# Minibinder design against a ChsH2 OB-fold protein

The target is a ChsH2 C-terminal OB-fold domain-containing protein from Mycobacteriales.

Target sequence: MKELGELSLGRSLLLQLDGQSPRLAASRCPSCGDVRIPQREVCCNHQVTCEPIQLSGLGTIYEAVHISLPPSGFDEPFWAGFIDLEEGPRFFAQIGCEPGEGNPEHGEVVEMFVEPIGSAESQILAPVFRRVGSHAAL

Starting binder sequence: RLFIFTTIYEDGSYQILIRKYDKKGNKKEKVITSKGSFDDILKEIKKVIKEYGYPVPEDPDAIQIMHGPDNNPSIIRVPLPD

Folding the sequences together gives this model.
Amino acid sequence: MKELGELSLGRSLLLQLDGQSPRLAASRCPSCGDVRIPQREVCCNHQVTCEPIQLSGLGTIYEAVHISLPPSGFDEPFWAGFIDLEEGPRFFAQIGCEPGEGNPEHGEVVEMFVEPIGSAESQILAPVFRRVGSHAAL
Amino acid sequence: RLFIFTTIYEDGSYQILIRKYDKKGNKKEKVITSKGSFDDILKEIKKVIKEYGYPVPEDPDAIQIMHGPDNNPSIIRVPLPD
Repeated sequence: MKELGELSLGRSLLLQLDGQSPRLAASRCPSCGDVRIPQREVCCNHQVTCEPIQLSGLGTIYEAVHISLPPSGFDEPFWAGFIDLEEGPRFFAQIGCEPGEGNPEHGEVVEMFVEPIGSAESQILAPVFRRVGSHAAL
Repeated sequence: RLFIFTTIYEDGSYQILIRKYDKKGNKKEKVITSKGSFDDILKEIKKVIKEYGYPVPEDPDAIQIMHGPDNNPSIIRVPLPD
């Protein structure tokens, strides 16, 4: 059985509520506001129970890398990188590029979508970040 | 800034890409290619972190693994401080 919708240390990076698109699942310390992915049960600093939250998916590219030799489970090159999410966490994910777009660069604003990634033989739904406005219609 | 990206291949080989920006912003990259178990990969990554003058992260979640559709590790990365 193949896992769907996960790109992390565990199955539950994406959480889908009824009638909604999946979002990144995180935790927030109620004492200091520290936001973490993967979710934590207890804050590292305050020994209090963390609140489960869902993140917006908005962020900026911190550093991108072109994966030119596809790793295990992938059959095409792709861009990936660290995204500084607006809620605070730095999250590593695939960066989607449309034909005619320039390479992803530091500081570009991106938004998360849930898209299939992997190989022609096997795909999972996962976070893919795309530059805001690159998908712009006229 | 220092970035470490490790890609893992089906044949048990792996590549550690080390990217560092100098004071002028010029990018320098080094690639280490080897074979080994997942534990060997983690040890090598920690060794690289130390060699570049960073403390090895104590948080068990600081070494992040992206899994492919086959549920095998495909990319390991370590977010390091600026």

All structures here are computed, as is every judgement that a mutation helps, harms or leaves binding alone; nothing is measured.

## 1. D61E, I63L and I65R

Each variant is built on and compared with the reference, the best design so far, which is initially the starting binder. Binder Asp61 forms a salt bridge with target Arg40, while binder Ile65 rests against target Leu9 and binder Ile63 grazes it.

With all three mutated, the modelled interaction gets much weaker, and no reliable pose emerges. Arginine may be a poor partner for a leucine, but the mutations cannot be judged separately.

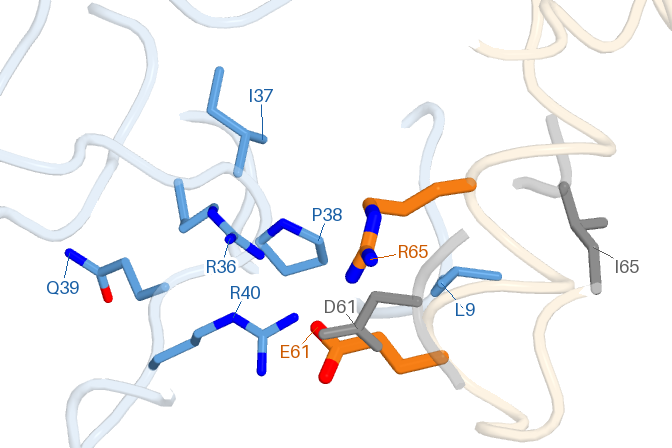
I65R and D61E, overlaid on the reference pose near target Leu9, Pro38 and Arg40, with old side chains gray, new ones orange and target residues blue. Throughout, dashed lines are the polar contacts of just the one model drawn; only those that persist from model to model count as bonds in the text.

## 2. F3W, D61Y and M66F

Binder Phe3 lies against target Tyr62, Glu63 and Phe82, and binder Met66 against target Leu7, Phe74 and Phe78. Binder Asp61 pairs with target Arg40.

This variant is a far poorer predicted binder, with an uncertain placement. Added bulk or the lost charge could be responsible.

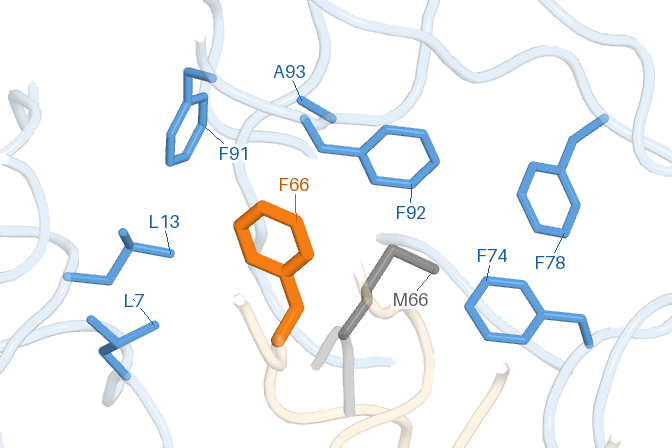
M66F with target Leu7, Phe74, Phe78 and Phe92.

## 3. D61L, H67W and I75V

These mutations replace binder Asp61, the partner of target Arg40; binder His67, which brushes target Glu6, Ser8 and Ile124; and binder Ile75, which packs against target Ile67, Phe78 and Phe92.

Predicted binding drops sharply and the pose becomes unreliable. Leucine cannot form a salt bridge and valine offers less nonpolar surface, though no single cause can be identified.

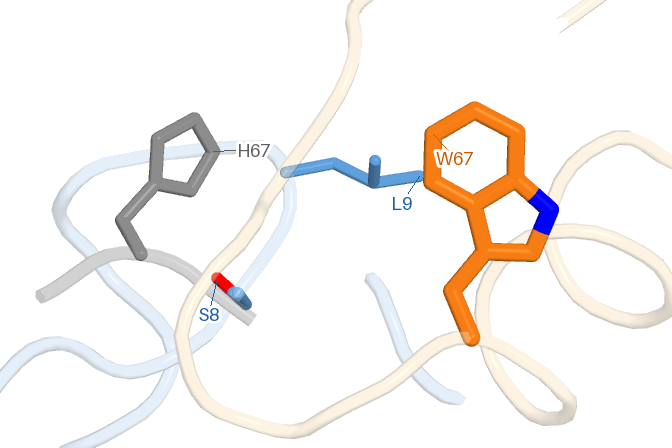
H67W, overlaid on the reference pose beside target Ser8 and Leu9.

## 4. P69L

Binder Pro69 sits in a loop, against target Gly73, Gly118, Ser122, Gln123 and Ile124.

Leucine here makes a much poorer predicted binder that has no well-defined position on the target. Proline is compact and restricts the backbone, so it probably both shapes the loop and fits a close approach.

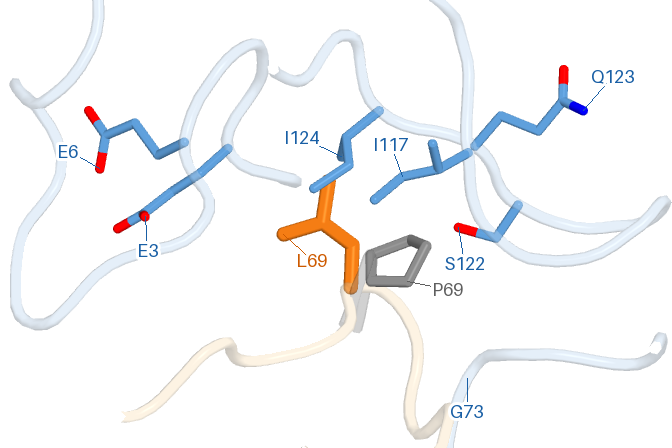
P69L, overlaid on the reference pose among target Gly73, Ser122, Gln123 and Ile124.

## 5. G68K

Binder Gly68, in the same loop, lightly touches target Ser72, Phe74 and Ile124.

The modelled interaction gets weaker, and the pose is too uncertain to assign new contacts. The loop may need glycine's backbone freedom or lack room for a long side chain.

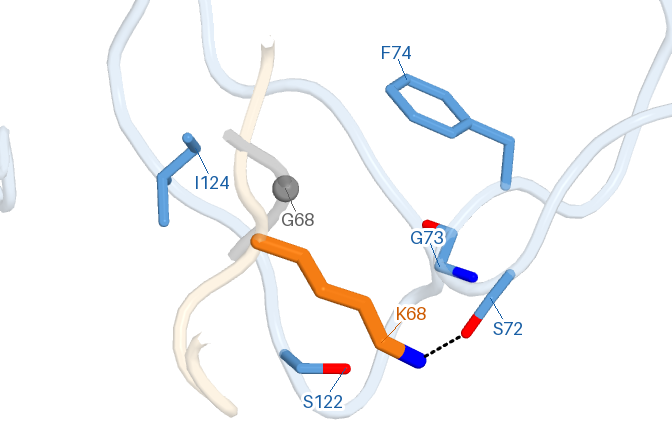
G68K near target Ser72, Phe74 and Ile124.

## 6. I65K

Binder Ile65, on the fourth strand, packs against target Leu9.

The result is a far poorer predicted binder without a dependable pose. Along with the arginine in variant 1, this suggests that a long, positive side chain is ill suited to this nonpolar contact.

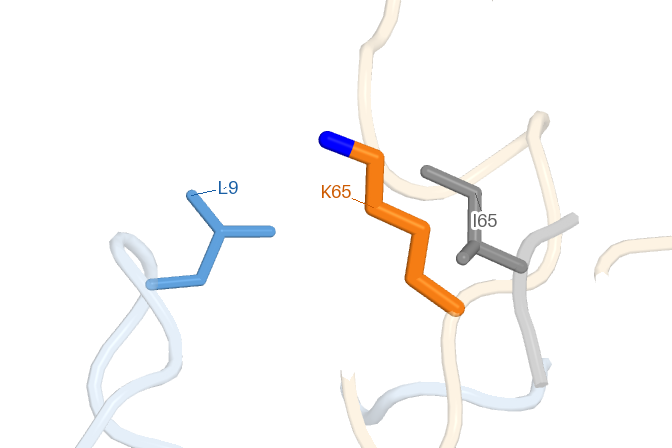
I65K beside target Leu9.

## 7. R1Y

Binder Arg1 makes only glancing contact with target Tyr62.

Tyrosine leaves the modelled interaction much weaker and the binder's placement in doubt. So slight an original contact does not explain the loss.

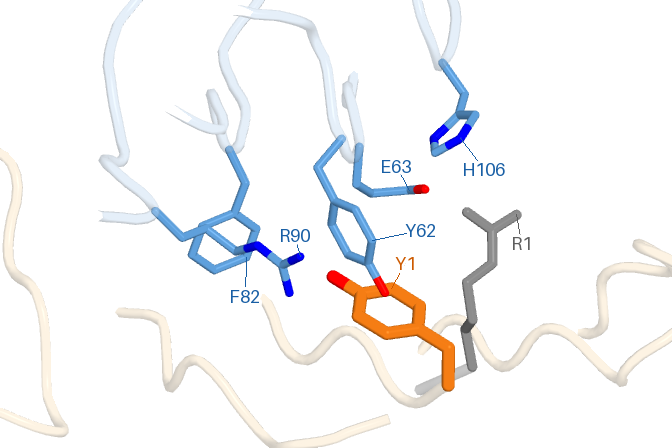
R1Y near target Tyr62, Glu63 and Arg90.

## 8. L80K

Binder Leu80, on the fifth strand, has no consistent contact with the target.

Predicted binding falls steeply, and no trustworthy pose remains. The contacts give no reason, though the leucine may support the binder's own fold.

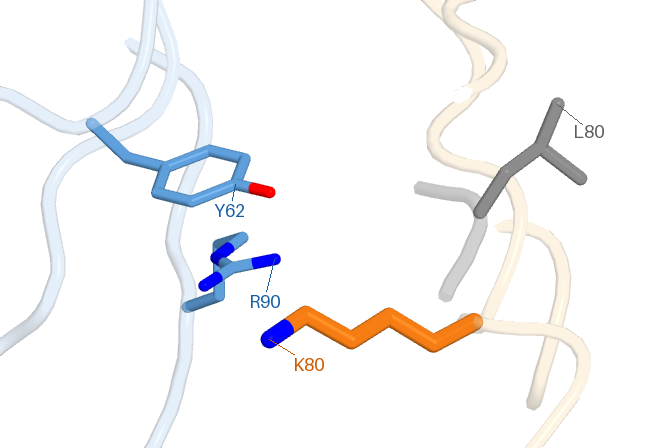
L80K with target Tyr62 and Arg90.

## 9. F3K

Binder Phe3, on the first strand, covers target Tyr62, Glu63 and Phe82.

The lysine variant is a much poorer predicted binder and cannot be placed reliably. Although lysine could in principle pair with target Glu63, the neighbouring aromatic rings seem to call for a nonpolar partner.

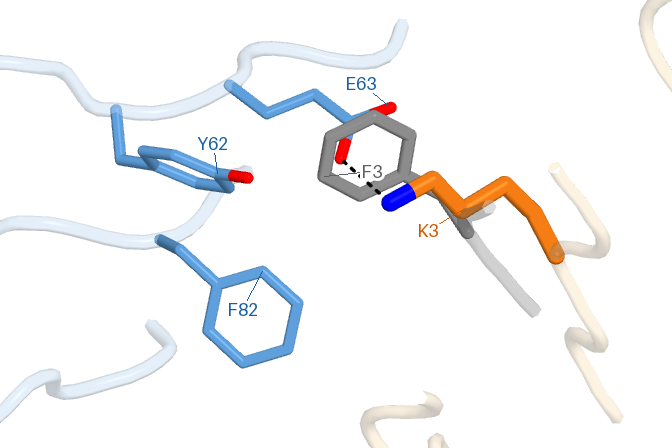
F3K beside target Tyr62, Glu63 and Phe82.

## 10. L80N

Binder Leu80, which makes no lasting target contact, becomes a small, neutral, polar residue.

The modelled interaction gets far weaker, with no settled pose. Charge alone therefore cannot account for both results at this position; loss of a hydrophobic side chain within the binder would fit both.

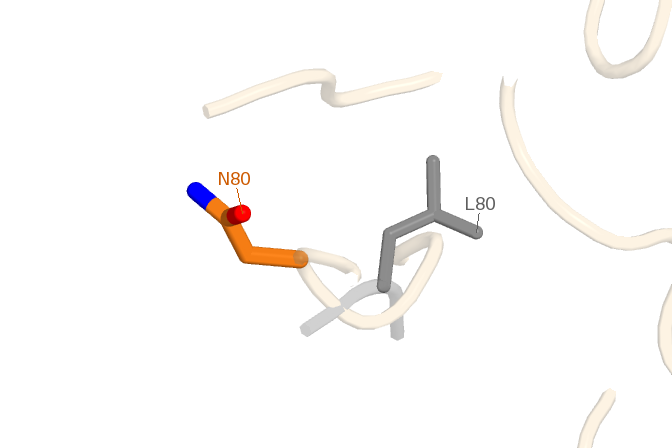
L80N, overlaid on the reference pose, with no target residue close enough to draw.

## 11. R1L, F5M and N71H

Binder Phe5 packs against target Val65, Phe82 and Phe92. Binder Arg1 skims target Tyr62, and binder Asn71 has no regular target contact.

Together the mutations give a far poorer predicted binder of uncertain orientation. Losing the aromatic ring is a plausible cause, but replacing Arg1 was also costly in variant 7.

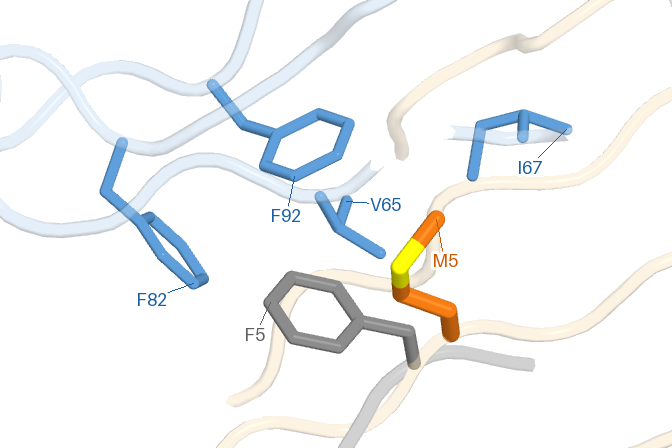
F5M, overlaid on the reference pose among target Val65, Ile67, Phe82 and Phe92.

## 12. F3L

Binder Phe3, which meets target Tyr62, Glu63 and Phe82, becomes a smaller hydrophobic residue.

Predicted binding is about the same, and the reference stands. Binder Leu3 keeps only the contact with target Phe82, which binder Phe5 no longer touches. Meanwhile binder Arg1, Phe5 and Leu17 pick up target Tyr62, Ile67 and Val65, respectively. Given the lysine result, nonpolar character seems to matter more here than a ring.

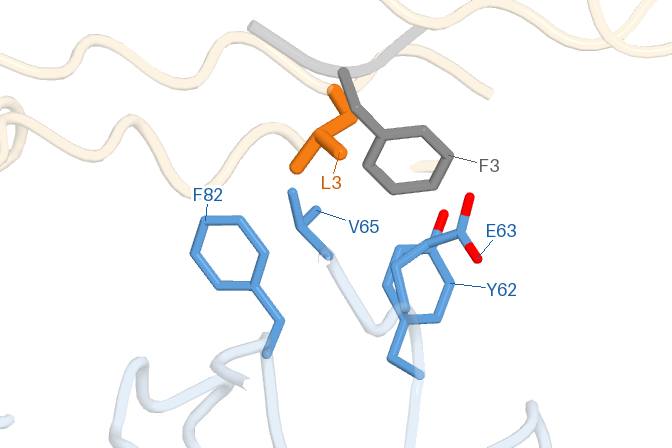
F3L with target Tyr62, Glu63, Val65 and Phe82.

## 13. P81D

Binder Pro81 lies in the terminal loop and has no sustained contact with the target.

The variant is a better predicted binder and becomes the reference, carrying P81D forward. Binder Asp81 packs against and hydrogen bonds to target Tyr62, and forms a salt bridge with target Arg90. Binder Asp82 has these same partners in the starting design, so position 81 may simply present a carboxylate to them more favorably.

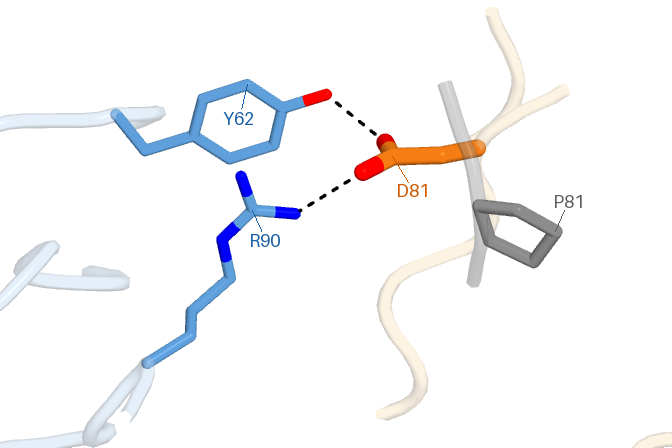
P81D with target Tyr62 and Arg90.

## 14. D61Y

In the current reference, binder Asp61 touches target Pro38 and forms a salt bridge with target Arg40.

With tyrosine, the modelled interaction gets weaker. The ring lies against target Leu9, Pro38 and Arg40, but the salt bridge is gone. The extra packing apparently does not make up for the charge pair.

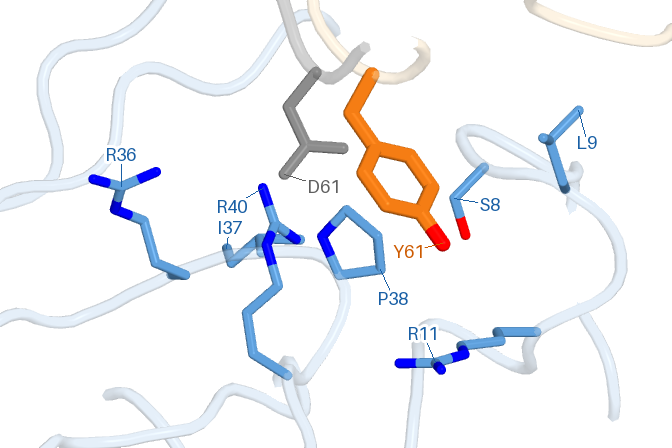
D61Y among target Leu9, Arg36, Pro38 and Arg40.

## 15. T6V

Binder Thr6, on the first strand, is not in steady contact with the target.

Valine makes little difference to predicted binding and is not kept. It also stays off the target, although binder Met66 gains a contact with target Leu9. The similar shapes of threonine and valine probably explain the tolerance.

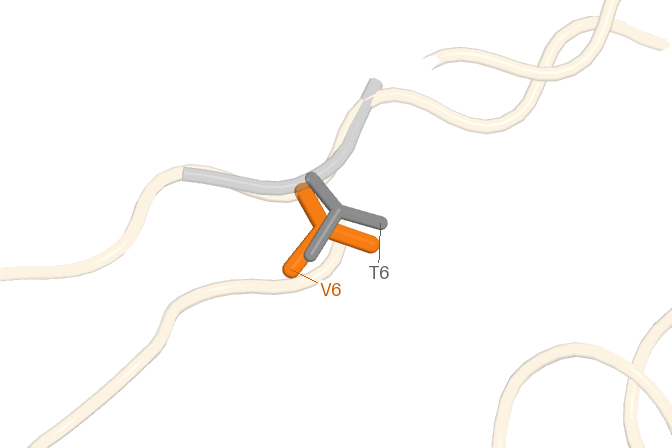
T6V, with no target residue close enough to draw.

## 16. R77F

Binder Arg77 rests on target Phe82 and Phe92.

The modelled interaction is essentially unchanged, so the reference keeps arginine. Binder Phe77 meets the same rings, while binder Met66 loses touch with target Phe74. The positive charge appears dispensable here.

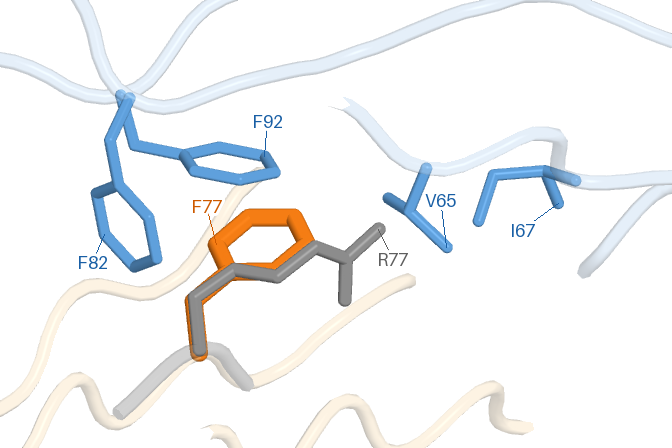
R77F near target Val65, Ile67, Phe82 and Phe92.

## 17. P69R

Binder Pro69 nestles against target Gly73, Gly118, Ser122 and Gln123.

Arginine yields a much poorer predicted binder. Of those partners it retains only Ser122. Binder Ile8 also loses its backbone hydrogen bond with target Ser72, and binder Tyr9 leaves target Pro70. New hydrogen bonds, from binder Tyr9 to the target Leu69 backbone and from binder Glu10 to target Ser72, evidently do not compensate. As with leucine, a larger, more flexible residue probably disturbs the loop's fit.

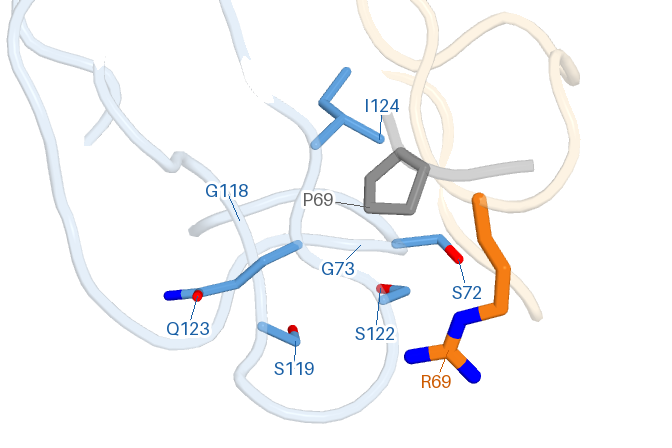
P69R near target Ser72, Gly73, Gly118, Ser122 and Gln123.

## 18. V48I, M66F and R77A

Binder Val48 is in the helix, with no persistent target contact. Binder Met66 now packs against target Phe74, Phe78 and Phe92, and binder Arg77 against target Phe82 and Phe92.

The modelled interaction gets much stronger, and all three mutations join P81D in the reference. Binder Phe66 keeps the methionine's partners and also reaches target Ala93 and Gln94. Binder Ala77 still touches both phenylalanines, while binder Ile48 remains off the target. Binder Gln64 gains contact with target Phe91, and binder Pro79 with target Arg90.

A ring at 66 may fill the aromatic patch better, and a small residue at 77 may let the surfaces draw closer. No mutation can be credited alone: M66F also appears in variant 2, with different companions and the opposite outcome.

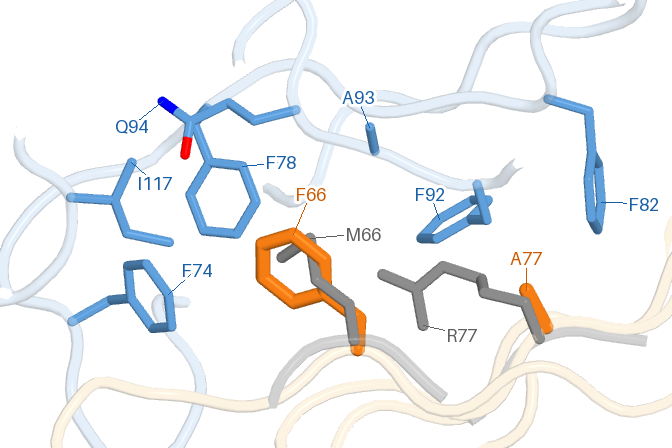
M66F and R77A with target Phe74, Phe78, Phe82, Phe92, Ala93 and Gln94.

## 19. I8V

Binder Ile8 forms a backbone-to-backbone hydrogen bond with target Ser72.

The variant is neither a better nor a poorer predicted binder to any clear degree, and is not adopted. Binder Val8 preserves the bond, as expected for a contact made through the main chain.

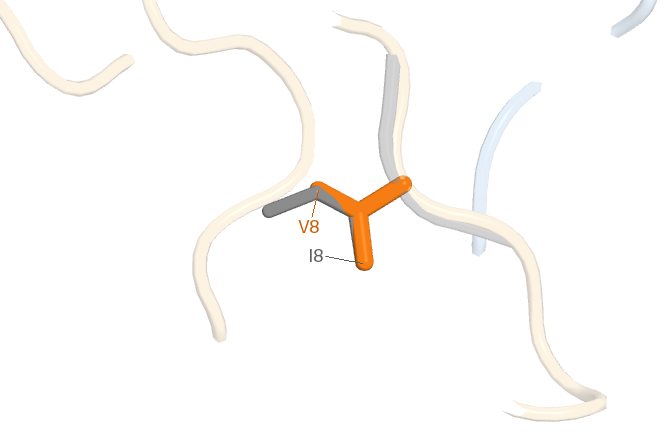
I8V, with no target residue close enough to draw.

## The best design and what the predictions favor

Variant 18, carrying V48I, M66F, R77A and P81D, is the best overall. It is a far better predicted binder than the starting design, and its interface is modelled with confidence.

Final binder sequence: RLFIFTTIYEDGSYQILIRKYDKKGNKKEKVITSKGSFDDILKEIKKIIKEYGYPVPEDPDAIQIFHGPDNNPSIIAVPLDD

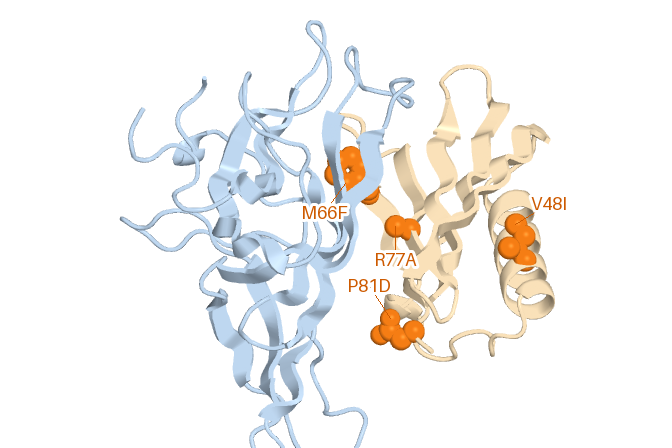
The final complex, with the target pale blue, the binder pale orange and side chains that differ from the start as orange spheres.

The predictions favor nonpolar cover for target Val65, Ile67, Phe74, Phe78, Phe82 and Phe92, supplied by binder Phe3, Phe5, Phe66, Ile75, Ala77 and Pro79. Leucine also serves at binder position 3. The support for Phe66 and Ala77 comes only as a set with Ile48.

Around this patch, they favor complementary charges and hydrogen bonds. Binder Asp81 engages target Tyr62 and Arg90, binder Asp61 pairs with target Arg40, and binder Asp59 with target Arg36 and Arg40. Binder Arg19 and Tyr21 meet target Glu63, while binder Gln64 bonds to the backbone of target Arg90 and Phe92. These contacts of Asp59, Arg19, Tyr21 and Gln64 are not tested by mutation.

The target loop from Leu69 to Phe74 appears to suit a close fit from binder residues 7 to 10, including the backbone bond to target Ser72, and from the compact binder Gly68 and Pro69.

The predictions argue against long side chains at binder positions 68 and 69, lysine at 3 or 65, and giving up the acid at 61. They also favor keeping binder Arg1 and Leu80, whose replacement is costly for reasons the interface contacts do not reveal.